The binder covered a surface of histidinol-phosphatase from Coriobacteriales made of a helical stretch and neighbouring strands, where hydrophobic side chains lay among charged ones. Nothing was measured: every structure and outcome described here was computed.

The target sequence was: MRWGSIHWLGDPGNIMAGAAGAAGTADVPRADPPNSDAGWIDYDADLHVWKNLGVYEVWRRYVDAWCAACESPLDFDVMAHPDLPMRFANEGLAPDFDLAPLWDQMAACAHDTHRRVEVSTAGMRKSVNDYYPTHGLLERFAHAGVPIAFGSDAHRACDICWGIRDAYAFAHSCGYRSFDIPRDAGAWETVSL

The starting design, a three-helix minibinder of 63 residues, was: NEEKLYELLAIAKLTIVAEEEGYEEAARTLLEIFKDDAESMGMKVPPIEELKEELKKLVKEYQ

Co-folded model of the target and the binder:
Amino acid sequence: MRWGSIHWLGDPGNIMAGAAGAAGTADVPRADPPNSDAGWIDYDADLHVWKNLGVYEVWRRYVDAWCAACESPLDFDVMAHPDLPMRFANEGLAPDFDLAPLWDQMAACAHDTHRRVEVSTAGMRKSVNDYYPTHGLLERFAHAGVPIAFGSDAHRACDICWGIRDAYAFAHSCGYRSFDIPRDAGAWETVSL
Amino acid sequence: NEEKLYELLAIAKLTIVAEEEGYEEAARTLLEIFKDDAESMGMKVPPIEELKEELKKLVKEYQ
């Protein structure tokens, strides 16, 4: 399983380390002191990143890092939880700007670089209480012809595919009629919905 | 290895949910994928017609 993820915002040169690929998801550098612009965007102890940058700048940097990971030579197949900055949307950090330009950028980038995107149920276990990606972004991925794979960010057997029950209907409502399953030797198989 | 087992369990859960939600073609394809992957790991897998019930047991055990 070869997945890329963006969790860390910091010096632009450090963002690529958070997207590392096939041998495992790269962990990112530890957070700088609380009054820094660097930190984990989905971690409660690093909310200073959001306060220092503001919601729009967190999203802009995230999308830049996300697209840079797509364009990178790193050997991975799937971009995990493609709108992770939604994590705290129901805790007062909802986007107060139009996401459409950033969503369009992500969809074009994933398509042009031949990446898959994850439909993740992990957000259903969090305060955001929604899929990653949300409907608007997943619909744009569908229109761009970007393949999907399902995930739950599970670290225990009991969490594997948690919340998958509604995820088929969700993907179908966004325009998907298939999804991809990883196979041996880095191959993928497409499953019709 | 442990990662391969988690991947196999994930396919099992995807199969059972697809069956329960009426995605019959997806469930059929996923069941065949499960069988192929399990056999490649050296597991003894029952015939397809019995396999679905074994997957229900496996999924329940690891819920």

The binder's first helix ran along target A157 to Y168, and its second crossed the strands bearing target F179, I181 and V191. Each mutant was compared with the baseline, the best design up to that point.

The first mutant was E25→H + S40→Y + Y62→W. In the second helix, E25 had rested on target S192 and S40 had grazed target D184, while Y62 in the third lay against target A157. It ranked far worse, and no reliable complex was predicted. The bulkier rings may have been hard to accommodate, but no single replacement could be blamed.

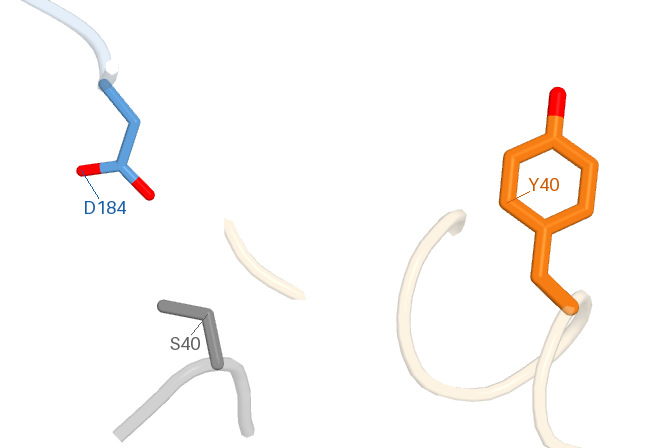
S40→Y near target D184, overlaid on the baseline pose, with the old side chain gray, the new one orange and target residues blue. The close-ups each come from a single predicted structure, whose polar contacts are dashed; a bond that most other predictions lack is treated as absent in the text.

Y23→N changed the loop after the first helix, where the tyrosine had packed against target Y168 and L193. The mutant ranked much lower, with no dependable binding pose. Asparagine probably could not supply the ring's packing surface.

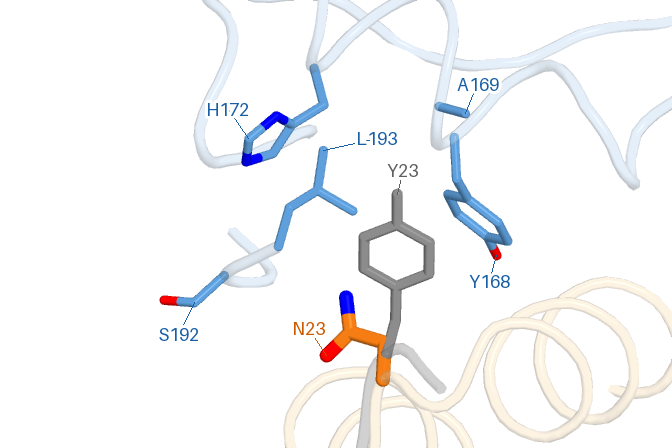
Y23→N overlaid on the baseline pose, near target Y168, S192 and L193.

Y23→Q put a longer amide in place of the same ring beside target Y168 and L193. This too ranked far worse and left the binder's placement uncertain. Both results suggested that the starting design relied on aromatic packing here.

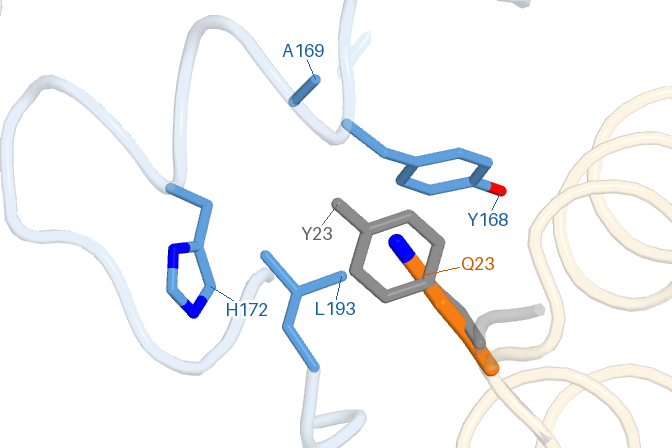
Y23→Q overlaid on the baseline pose, near target Y168 and L193.

Next came E21→F + Y23→N + D36→E. E21, late in the first helix, had packed against target R165 and formed a salt bridge with it. Y23 had touched target Y168 and L193, and D36 in the second helix had scarcely reached target R183. The mutant ranked better and became the baseline. F21 lay against target R165, Y168 and A169, N23 hydrogen-bonded to target Y168 and S192, and the longer E36 formed a salt bridge with target R183. Since Y23→N alone had ranked far worse, its effect depended on its partners. Perhaps F21 took over the packing on target Y168, freeing position 23 for a polar role, although the contribution of E36 could not be separated.

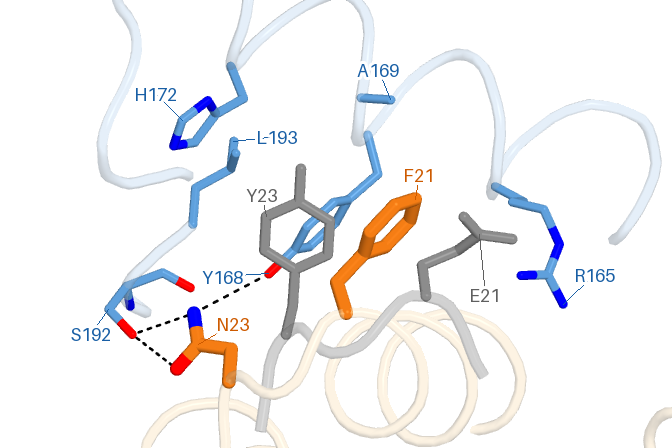
Y23→N and E21→F beside target R165, Y168, A169 and S192.

L30→V shortened a second-helix side chain that had nestled among target F179, I181 and V191. The ranking fell sharply, and the complex could not be modelled with confidence. Valine probably reached less far into this hydrophobic patch, and its β-branching is also less suited to a helix.

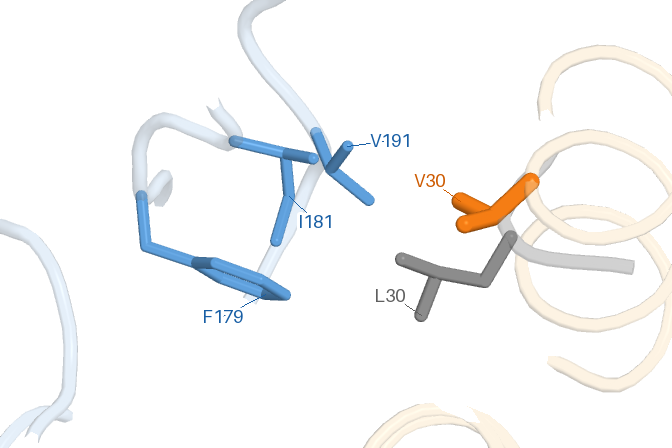
L30→V overlaid on the baseline pose, facing target F179, I181 and V191.

D37→N neutralized a second-helix residue that had formed a salt bridge with target R183 while lying near the like-charged target D184. It ranked worse. N37 hydrogen-bonded to the backbone of target P182, but its salt bridge was gone, as was that between binder K4 and target D184. The lost attraction apparently outweighed any relief from repulsion.

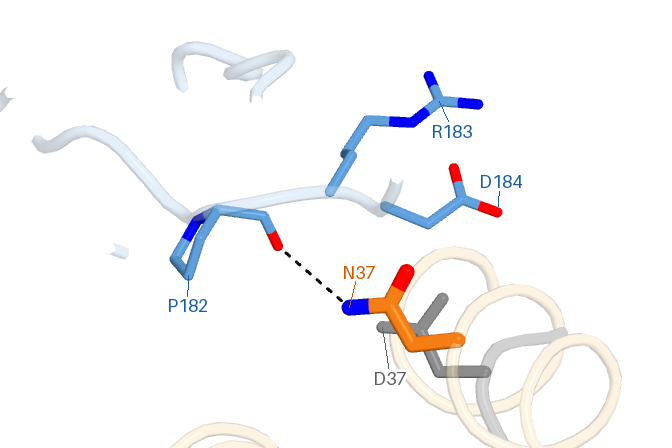
D37→N beside target P182, R183 and D184.

F21→Y added a hydroxyl to the ring lying on target R165, Y168 and A169. This mutant ranked lower than the baseline. Y21 kept that packing and gained a hydrogen bond to the backbone of target R165. Farther away, binder Y6 lost its hydrogen bond to the backbone of target H155, and binder L9 lost contact with target A157. Accommodating the hydroxyl may have shifted the whole helix.

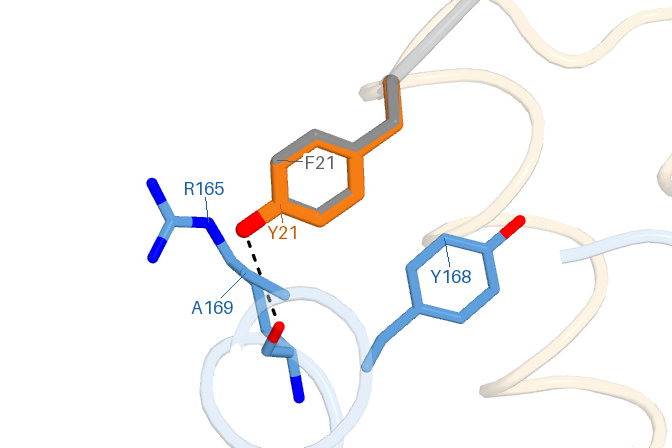
F21→Y against target R165, Y168 and A169.

In E7→M + L9→Y + D37→Y, the first-helix residues E7 and L9 had touched target M1 and target A157 and I160, respectively, and D37 had paired with target R183. The result ranked far worse, without a trustworthy pose. Removing the charge at 37 again was a plausible cost, though the other replacements may also have mattered.

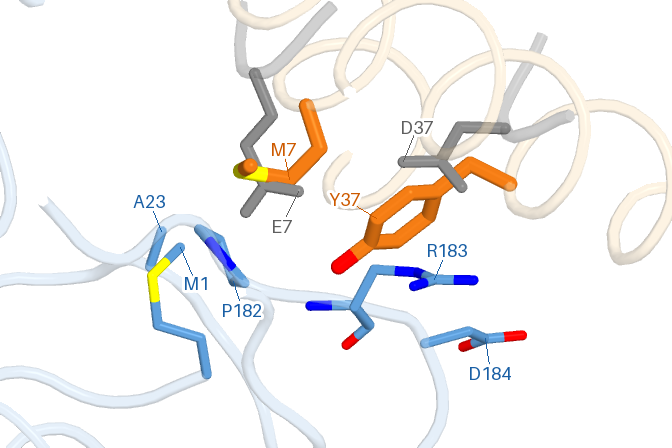
D37→Y and E7→M, with target R183, D184 and M1.

Y6→F + E7→F + L14→F placed phenylalanines along the first helix. Y6 had hydrogen-bonded to the backbone of target H155 and packed on target R156, A157 and I160. E7 had touched target M1, and L14 had sat against target F150, I164 and F179. The mutant ranked much lower and gave no convincing complex. Loss of the tyrosine hydroxyl or crowding at position 14 could have been responsible.

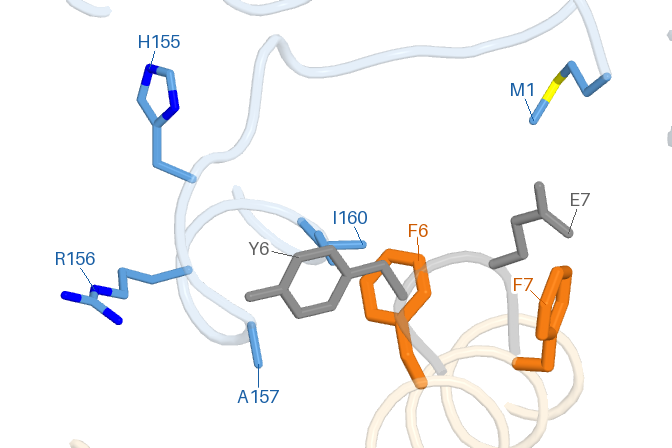
Y6→F and E7→F overlaid on the baseline pose, near target M1, H155, R156, A157 and I160.

E25→D shortened an acidic side chain that by now only brushed target S192. The ranking was essentially unchanged, and the baseline was kept. D25 made no persistent contact with the target, suggesting that this peripheral side chain contributed little.

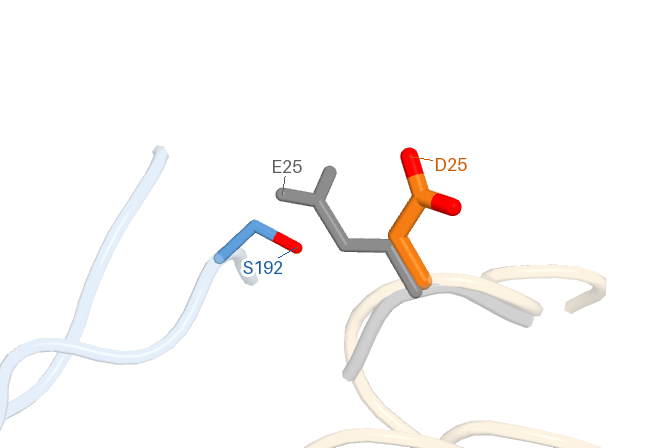
E25→D near target S192.

The next mutant was K13→F + N23→Y + Q63→W. K13, midway along the first helix, had packed on target C161 and I164, N23 had hydrogen-bonded to target Y168 and S192, and the terminal Q63 had made no lasting contact. It ranked far worse, with no well-defined pose. A rigid ring might fit poorly where flexible lysine had lain, or the restored tyrosine might compete with F21, but neither idea was tested alone.

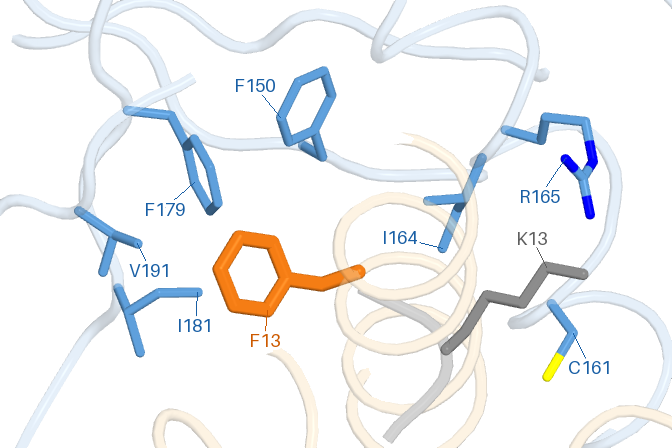
K13→F overlaid on the baseline pose, near target C161, I164 and R165.

I33→M unbranched a second-helix side chain that had packed against target I181, R183 and E189. Its ranking was far lower. M33 touched the same residues, but binder L30 lost contact with target F179. The compact isoleucine may have helped seat the helix, although the contacts only partly explained so large a drop.

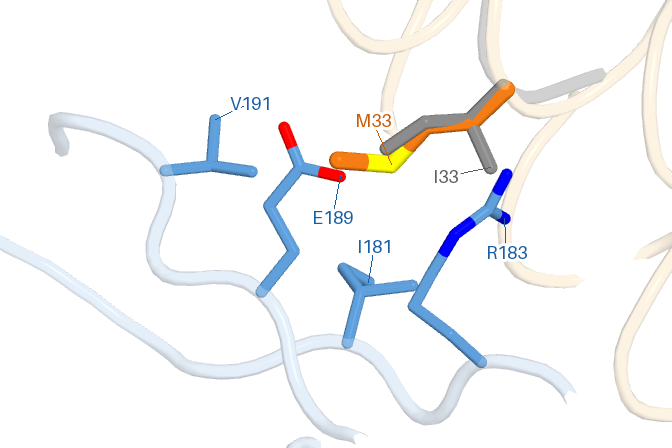
I33→M among target I181, R183, E189 and V191.

A26→G removed a methyl group early in the second helix, where alanine had only skimmed target V191 and S192. The mutant ranked higher and was adopted as the baseline. Glycine itself made little contact, but binder N23 and E25 now packed on target S192, and binder T29 on target V191. Binder K4 lost its salt bridge to target D184, and binder F21 its contact with target A169. Glycine usually destabilizes a helix, yet here it probably let the backbone approach the target strand more closely.

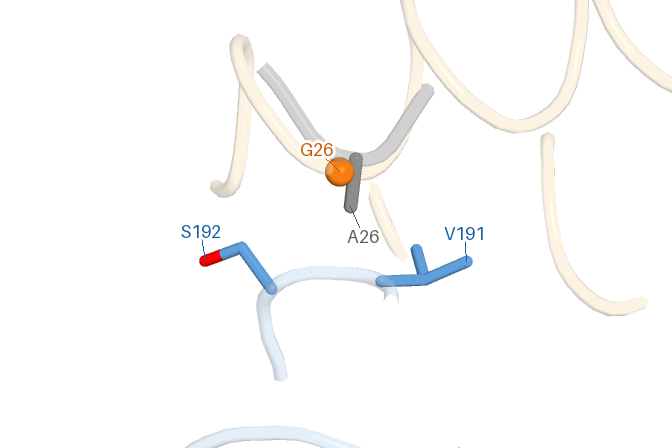
A26→G opposite target V191 and S192.

A10→M lengthened a first-helix side chain that had hardly reached target I160 and I164. It ranked better and was carried forward. M10 packed against target F150, G151 and I164. The salt bridge from binder K4 to target D184 returned, while binder N23 no longer packed on target S192. The flexible methionine appeared to fill hydrophobic space that alanine had left empty.

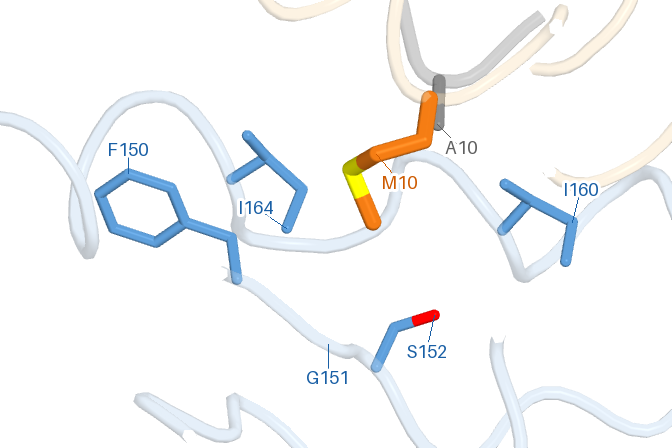
A10→M with target F150, G151, I160 and I164.

K13→Q + V17→I + E20→K altered one face of the first helix. K13 had lain on target C161 and I164, V17 had lain on target R165 and Y168, and E20 had formed a salt bridge with target R165. This mutant ranked far worse. Q13 kept the lysine's contacts and I17 added target I164, but K20 made no stable contact. Binder M10 also lost target G151, and binder F21 lost target R165. Reversing the charge beside an arginine was a likely cause, though it was not isolated.

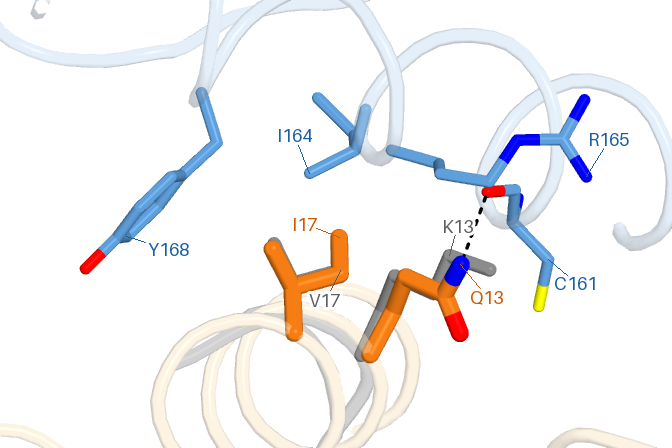
K13→Q and V17→I against target C161, I164, R165 and Y168.

The best design overall therefore carried A10→M + E21→F + Y23→N + A26→G + D36→E. It ranked far better than the start and had a confidently predicted interface, in which the backbone of binder G26 hydrogen-bonded to target S192.

Its sequence was: NEEKLYELLMIAKLTIVAEEFGNEEGARTLLEIFKEDAESMGMKVPPIEELKEELKKLVKEYQ

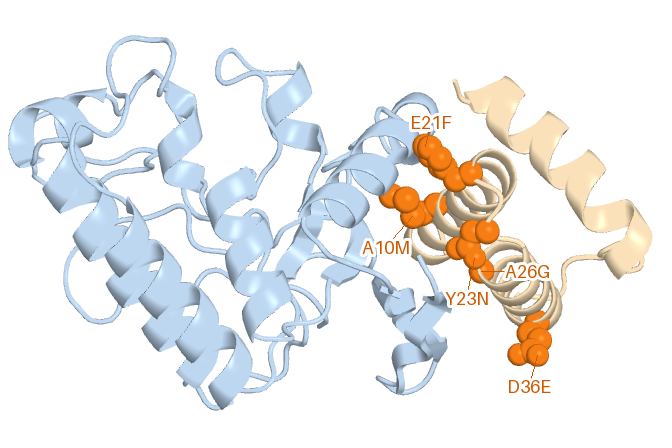
The final complex, with the target pale blue, the binder pale orange and side chains that differ from the start as orange spheres.

The predictions favored a hydrophobic centre with closely fitted side chains: binder M10 and L14 against target F150 and I164, with binder L30 and I33 on the strands around target I181. Near target Y168 they favored phenylalanine at binder position 21 together with asparagine at 23, and glycine at 26 opposite target S192. Acidic residues suited the target's arginines, with binder E20 facing R165 and binder E36 and D37 facing R183. The changes to avoid were shortening binder L30, exchanging I33 for methionine, adding a hydroxyl to F21, neutralizing D37, and removing the ring at 23 with no accompanying replacement. Introducing several bulky aromatics at once was also consistently disfavored.